User: The target is a DUF4279 domain-containing protein from Leptospira.

Target sequence: MKYSNPSFPRSWALIAVSEPGLDVHEVTRTLGIRPDLSVNKGVPAISGKSVASSLWQIHSKRDASSPLEDHIQELLERIAPHRKEFQSFCEKHNVVLYCSVEFNNGNMEETTLSARTLLLLGNLRLKLSFHAWNVPERRRRSEDQN

Starting minibinder: MDIDLSNLTNEEVLEALYELIYEFNAKNPDDMDKLVRLTFIIRRAEDTGDFKSAYKEAKKLLS

Predicted complex (target, then binder):
């Protein structure tokens, strides 16, 4: 894997659903989309307790330097062949598109979603949740401050 | 800090991060905000290659 120090803003996106009664294998079969994180309720964790709510997620494959819109469009492209099934699923379950954007602290920066993207999300009944961070630049070269 | 990260590979730290997701879900199945934030910490680590800092950040989030 090649690592980089991506420029600001940095963006990520994922679509998630979590429900105790959800069978993640049935979600995958019904939607026709391979998940990036998939675990059923009841799977044991190290503490001896078990996963309490099934969890199914798809993650954008765009890198962090890509605009948020590109992350969302990549996810929408993976959904497009199964749009009808996905829309029906969103009407029955609490499915959310989670977005995360990191801005360079002290700068006026923006991220833009097109009207077309917003319309596509609304047609899917897909909720959007937006999470924004400001990342300070002053610590980038100090190893002694660990 | 519950585990000693100094001798772990990136893959081993990544596995520990996913285990934090399962442990958190086991105790707090309704807190999707923290679970998703934990997932984004993992995604950032995959871009930067700094998995040990991600684990420390995750533990602070879950504390």
């Amino acid at each position: 894997m090649k690592y980089s120090n991506p420029s600001f803003p940095r963006s990520w996106a994922l679509i998630a659903v979590s429900e105790p009664g959800l069978d993640v294998h049935e979600v995958t079969r019904t939607l026709g989309i391979r998940p990036d994180l998939s675990v059923n309720k009841g799977v044991p964790a190290i503490s001896g307790k078990s996963v309490a709510s099934s969890l199914w997620q798809i993650h954008s494959k765009r890198d962090a330097s890509s605009p948020l819109e590109d992350h969302i469009q990549e996810l929408l492209e993976r959904i497009a062949p199964h749009r009808k099934e996905f829309q029906s699923f969103c009407e029955k379950h609490n499915v959310v598109l989670y977005c995360s954007v990191e801005f360079n602290n002290g700068n006026m920066e923006e991220t833009t979603l097109s009207a077309r993207t917003l319309l596509l999300l609304g047609n899917l009944r897909l909720k959007l949740s937006f999470h924004a961070w400001n990342v300070p630049e002053r610590r980038r070269r100090s190893e002694d401050q660990n | 800090m519950d585990i000693d990260l100094s001798n772990l590979t990136n893959e081993e730290v990544l596995e520990a991060l996913y285990e934090l997701i399962y442990e958190f879900n086991a105790k707090n199945p309704d807190d999707m905000d923290k679970l998703v934030r934990l997932t984004f910490i993992i995604r950032r680590a995959e871009d930067t290659g700094d998995f040990k800092s991600a684990y420390k950040e995750a533990k602070k989030l879950l504390s």

All structures and effects discussed here are a structural model's predictions, plausible but untested by experiment.

What does Y18S+F40V+R44L+F51I do to the binder?

Advisor: The predicted effect is strongly negative, and the variant has no reliable placement. In the starting design, which stays the incumbent, Tyr18 rests on target Leu37, Phe40 on the sheet around Trp12 and Tyr98, and Phe51 on Tyr3, while Arg44 pairs with Glu102. Losing any of these could be responsible.

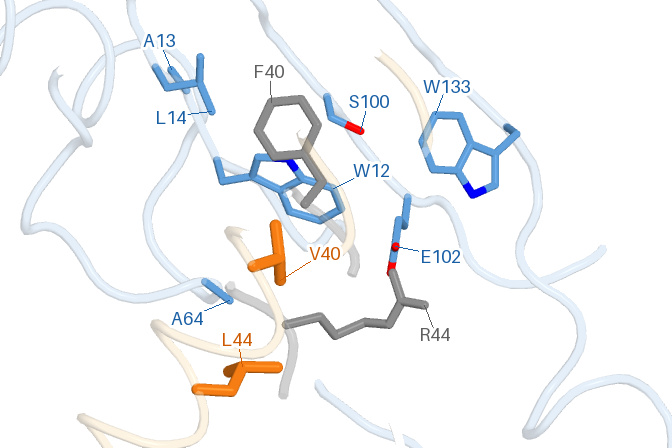
F40V+R44L near target Trp12, Leu14 and Glu102, with old side chains gray, new ones orange and target residues blue. Here and below, any dashes link polar atoms that lie close in one sampled model; the text follows the consensus of the predictions, so the two can differ.

User: What about R37H+F40Q+R44S+E57K?

Advisor: It has a large negative predicted effect, with no dependable complex. Binder Arg37 and Glu57 scarcely engage the target, so the likelier causes are the loss of the Phe40 ring and the Arg44 salt bridge.

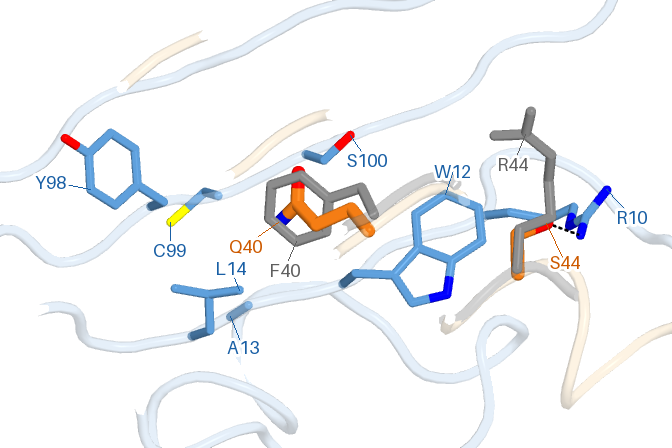
F40Q+R44S beside target Arg10, Trp12 and Tyr98.

User: And Y22I alone?

Advisor: The prediction is strongly negative. Binder Tyr22 lies against target Leu37, Val39 and Val51; isoleucine keeps both valines but trades Leu37 for Val43 and Ala45. Binder Glu19 also loses its hydrogen bond to target Ile46. A broad ring may fit this patch better than a branched chain.

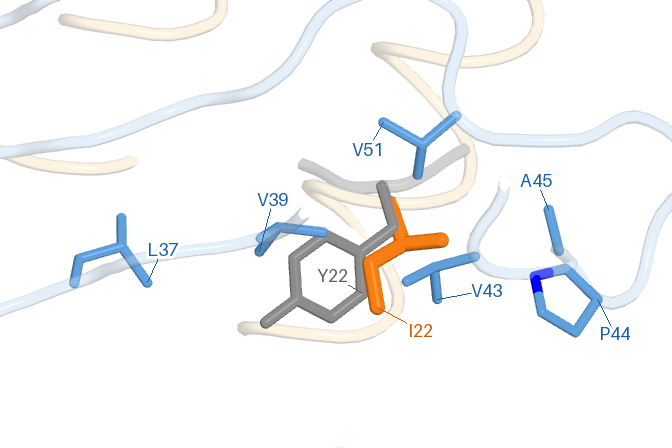
Y22I among target Leu37, Val39 and Val51.

User: How does Y22M+M32L+R43L+R44V fare?

Advisor: Its predicted effect is negative. Binder Met22 loses target Leu37, and Val44 cannot form the salt bridge to Glu102, while both new leucines keep their predecessors' partners. Either loss may matter, but neither is isolated.

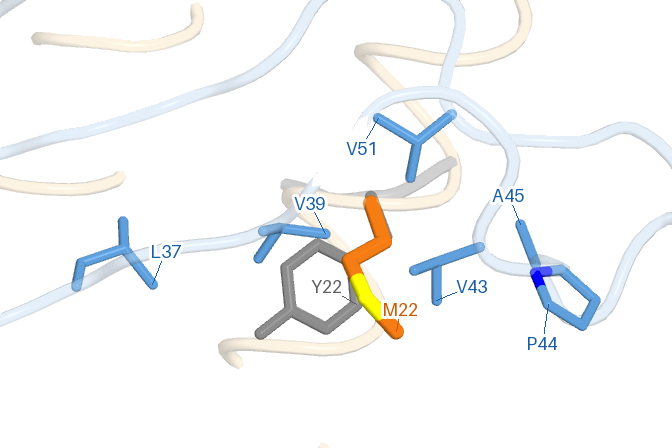
Y22M with target Leu37, Val39 and Val51.

User: What happens with E19T?

Advisor: A strongly negative effect is predicted. Binder Glu19 hydrogen-bonds to the backbone of target Ile46, whereas threonine only leans against that residue. A carboxylate probably suits this loop better than a short, neutral side chain.

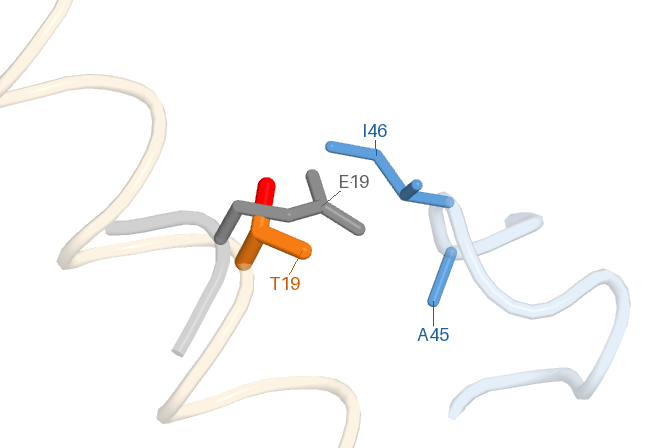
E19T next to target Ala45 and Ile46.

User: And N10Y+N25H+M32I+R44E?

Advisor: The predicted effect is very negative, leaving no trustworthy pose. Binder Asn25 normally hydrogen-bonds to the target backbone at Ala52 and Ser53, and Met32 meets Ser18 and Tyr98. Those fits may suffer, and binder Glu44 could repel target Glu102.

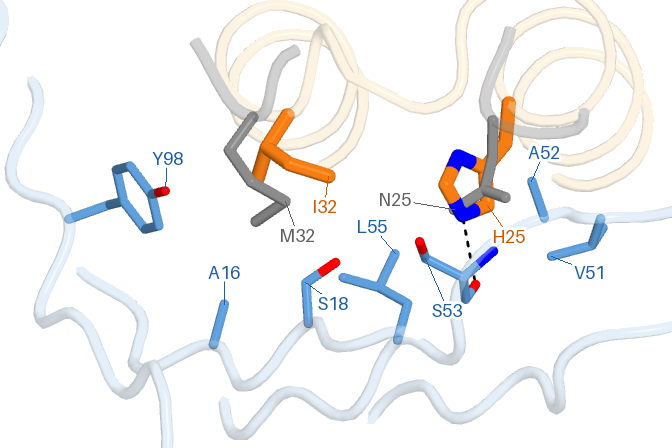
N25H+M32I near target Ala52, Ser53 and Tyr98.

User: What does Y18F+E19K+P29R+F40R give?

Advisor: A large negative predicted effect, and no clear docking. F40R brings a charge to a mostly hydrophobic patch, while E19K removes the acceptor for the target's Ile46 backbone. Both are plausible causes.

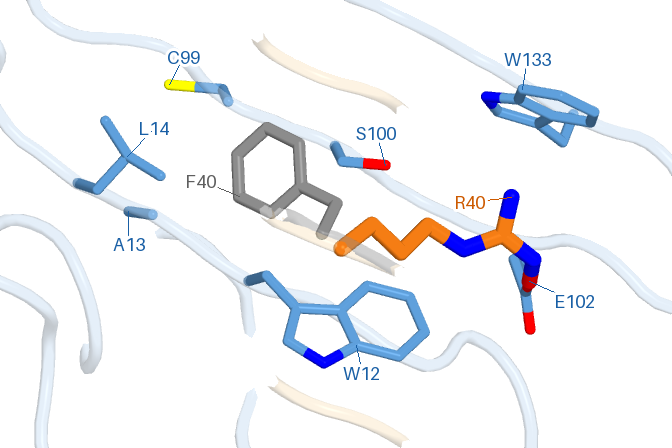
F40R beside target Trp12, Leu14 and Glu102.

User: How about E23A+K27Q+F40E+R43L?

Advisor: It comes out strongly negative in the prediction, with no settled pose. Alanine cannot reproduce the hydrogen bonds from binder Glu23 to target Ile46 and Ser47, and burying an acid in place of Phe40 is probably costly.

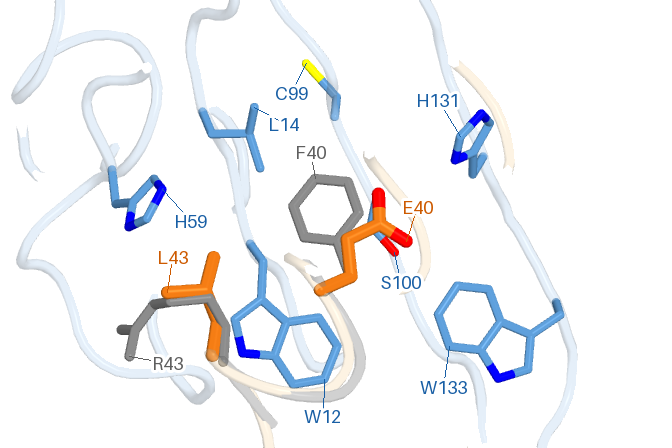
F40E+R43L with target Trp12, Leu14 and His59.

User: And I21K+F40D+A45D+E46S?

Advisor: The predicted effect is heavily negative, and the placement is uncertain. Binder Ile21, against target Leu37, and Phe40, against the sheet, both become charged, which likely works against their burial.

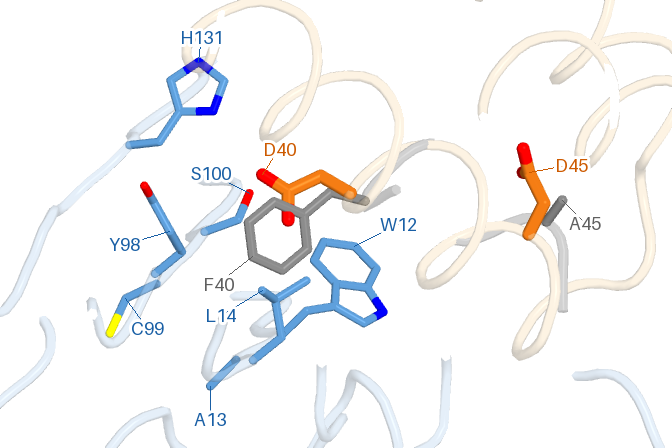
F40D+A45D laid onto the incumbent's pose, near target Trp12, Leu14 and Tyr98.

User: What about I21L by itself?

Advisor: Its predicted effect is strongly negative. Binder Ile21 touches target Leu37, and with leucine no convincing complex emerges. Side-chain shape may matter, but the contacts do not explain so large a drop.

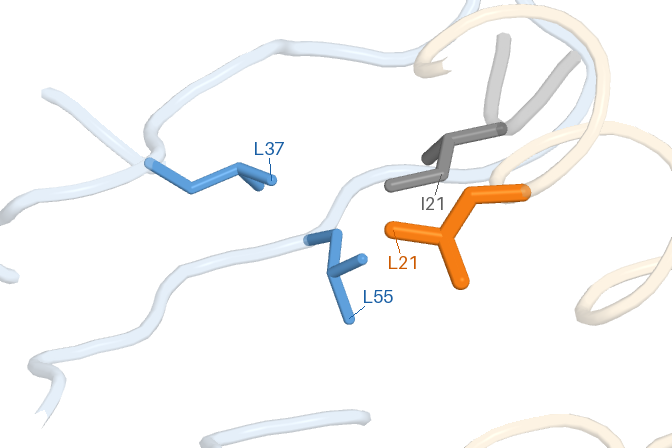
I21L beside target Leu37 and Leu55.

User: What comes of Y18I+E19D+E23D+R37A?

Advisor: The outcome is predicted to be very negative, without a reliable pose. The binder gives up an aromatic ring on target Leu37 and shortens both acids facing the loop at Ile46 and Ser47. The individual contributions cannot be separated here.

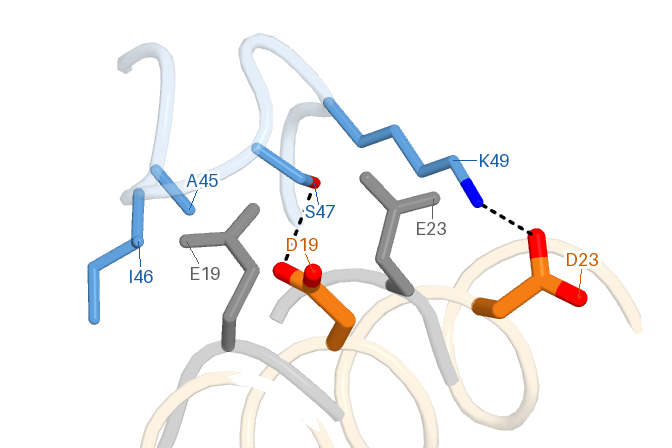
E23D+E19D along target Ala45, Ile46 and Ser47.

User: And F40Q alone?

Advisor: The predicted effect is strongly negative, with no credible docking. Binder Phe40 covers target Trp12, Ala13 and Leu14 on one strand and Tyr98, Cys99 and Ser100 on another. Polar, flexible glutamine apparently cannot replace that flat hydrophobic surface, consistent with the poor showing of every variant that replaces Phe40.

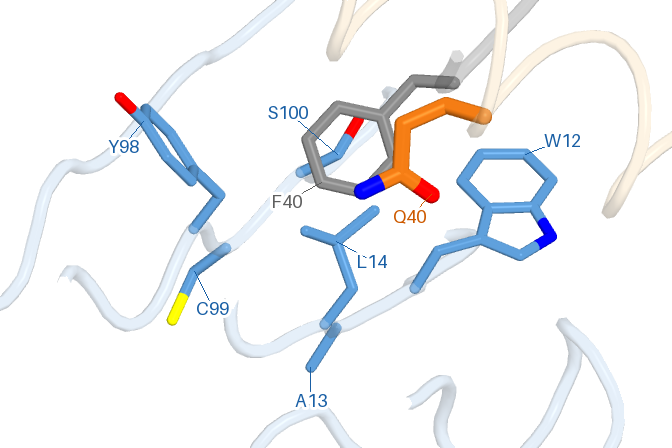
F40Q among target Trp12, Leu14, Tyr98 and Ser100.

User: How does R43Y+D47E+G49W+E57G do?

Advisor: A large negative effect is predicted, and the pose is unresolved. In the incumbent, Arg43 lies on target Trp12 and His59, and Asp47 hydrogen-bonds to Trp12. Besides disturbing these, removing a loop glycine and putting one in a helix could destabilize the binder.

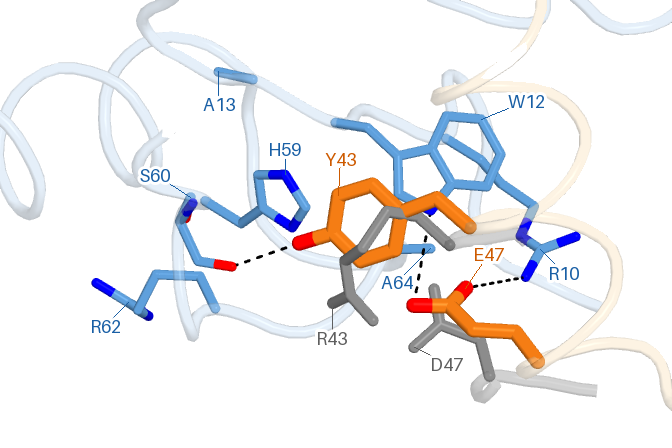
R43Y+D47E near target Arg10, Trp12 and His59.

User: What about E23M+N25M+P29L+E46G?

Advisor: The prediction is strongly negative. Binder Met23 only grazes target Ala45 and Ser47, and Met25 settles against Val51 and Leu55. The hydrogen bonds that Glu23 and Asn25 make to the target's loops are gone, suggesting that hydrophobic contact is a poor exchange, though the other substitutions may contribute.

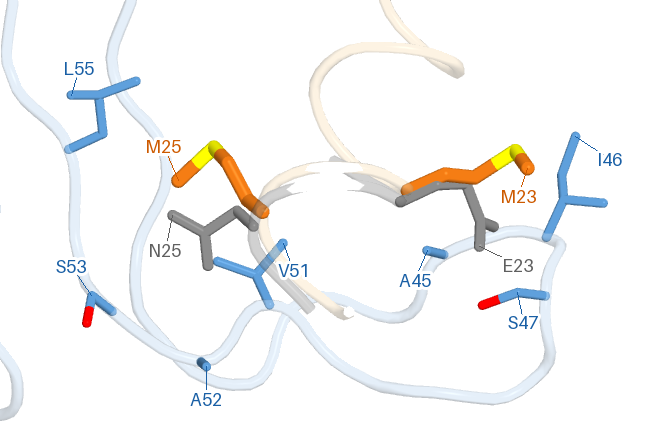
N25M+E23M with target Ser47, Val51, Ser53 and Leu55.

User: And E23L+A26W+P29L+R43D?

Advisor: Its predicted effect is very negative, with no dependable placement. Leucine cannot make the hydrogen bonds of binder Glu23, and tryptophan may be too bulky where Ala26 meets target Lys49. Neither explanation is isolated.

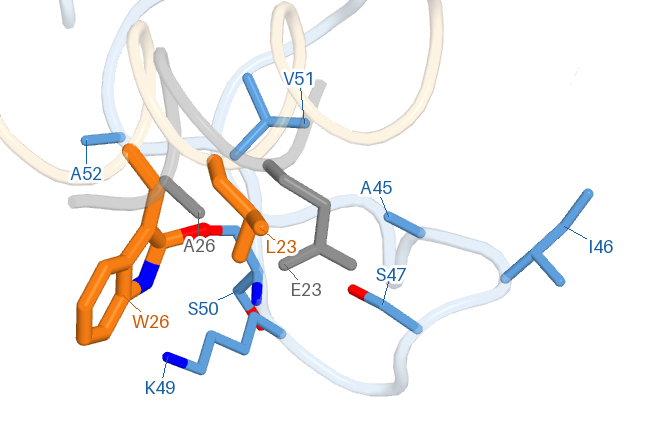
A26W+E23L beside target Ser47, Lys49 and Val51.

User: What does E19D+D33S+R37A+R43K do?

Advisor: The predicted effect is positive, and this variant becomes the incumbent. Binder Asp33 has no steady partner, but its replacement Ser33 hydrogen-bonds to target His131. Asp19 retains the bond to the target's Ile46 backbone, Ala37 brushes His131 and Trp133, and Lys43 stays on Trp12 while leaving His59.

Elsewhere, binder Tyr22 gains target Ala45 and Leu55, although Glu23 loses its backbone hydrogen bonds and Lys27 sits near the like charge of target Lys49. The new serine bond may help, but no substitution can take sole credit. E19D and R37A also appear in an earlier, strongly negative variant, so Y18I or E23D is the likelier trouble there.

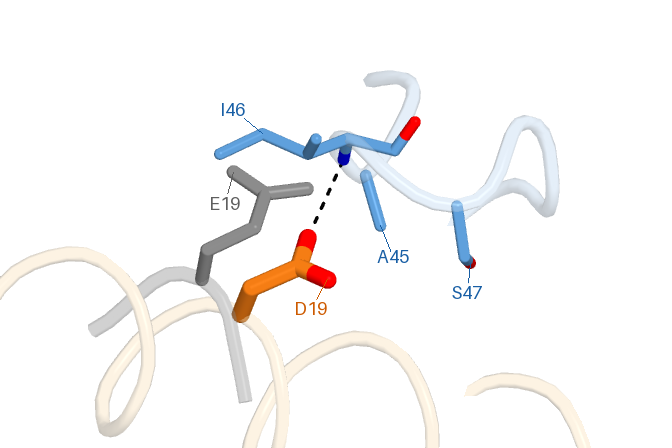
E19D next to target Ala45, Ile46 and Ser47.

User: And L35M on that incumbent?

Advisor: It has a positive predicted effect and is carried forward. Like leucine, binder Met35 rests on target Leu55. Binder Thr39 now touches and hydrogen-bonds to target Gln57, while Asp19 loses its backbone bond and Tyr22 its newly gained contacts. Flexible methionine may let the second helix settle better on the sheet. The Gln57 bond also appears in negative variants, however, so it cannot explain the gain alone.

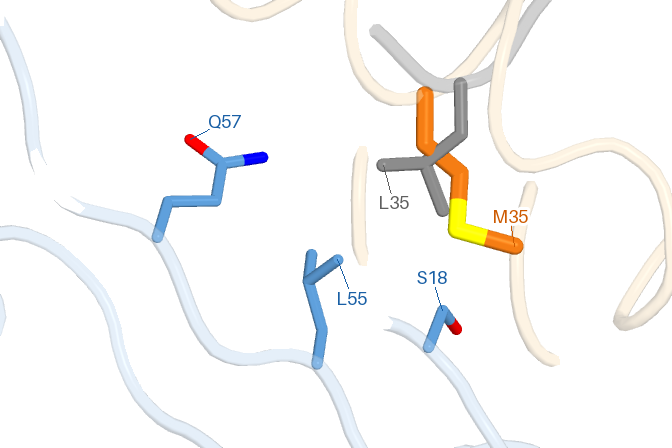
L35M near target Ser18, Leu55 and Gln57.

User: Which design is best overall?

Advisor: The incumbent, carrying E19D+D33S+L35M+R37A+R43K. Relative to the start, the predicted effect is strongly positive, and the interface is modelled with confidence.

Its sequence: MDIDLSNLTNEEVLEALYDLIYEFNAKNPDDMSKMVALTFIIKRAEDTGDFKSAYKEAKKLLS

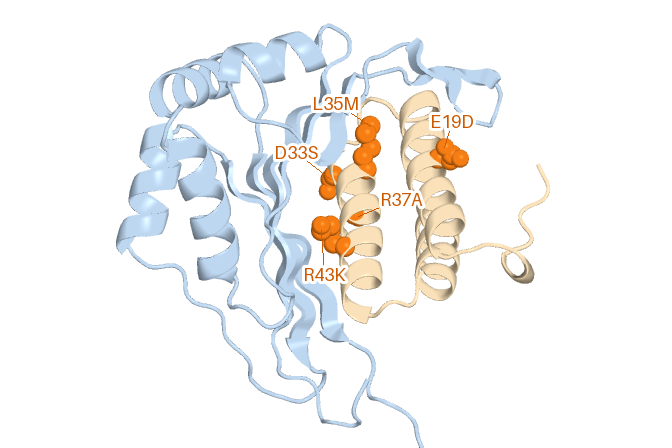
The whole final complex, with the target pale blue, the binder pale orange and side chains that differ from the start as orange spheres.

User: What does this target want from a binder?

Advisor: The predictions favor hydrophobic cover of the target's sheet, bordered by polar contacts. On the binder's second helix, that means phenylalanine at 40 over target Trp12, Leu14 and Tyr98, supported by Met32 and Val36, with methionine preferred to leucine at 35 against Leu55. Around them, binder Ser33 and Thr39 hydrogen-bond to target His131 and Gln57, Lys43 lies along Trp12 and His59, and Arg44 and Asp47 form salt bridges with Glu102 and Arg10.

On the first helix, they favor tyrosines at 18 and 22 over target Leu37, Val39 and Val51, isoleucine at 21, an acid at 19 beside Ile46, and polar Glu23 and Asn25 facing the target's loops.

The clearest things to avoid are those tested singly: glutamine at 40, isoleucine at 22, threonine at 19 and even leucine at 21. Charges at 40, hydrophobic residues at 23 or 25, and loss of Arg44 also look unfavorable, though that evidence comes only from combined substitutions.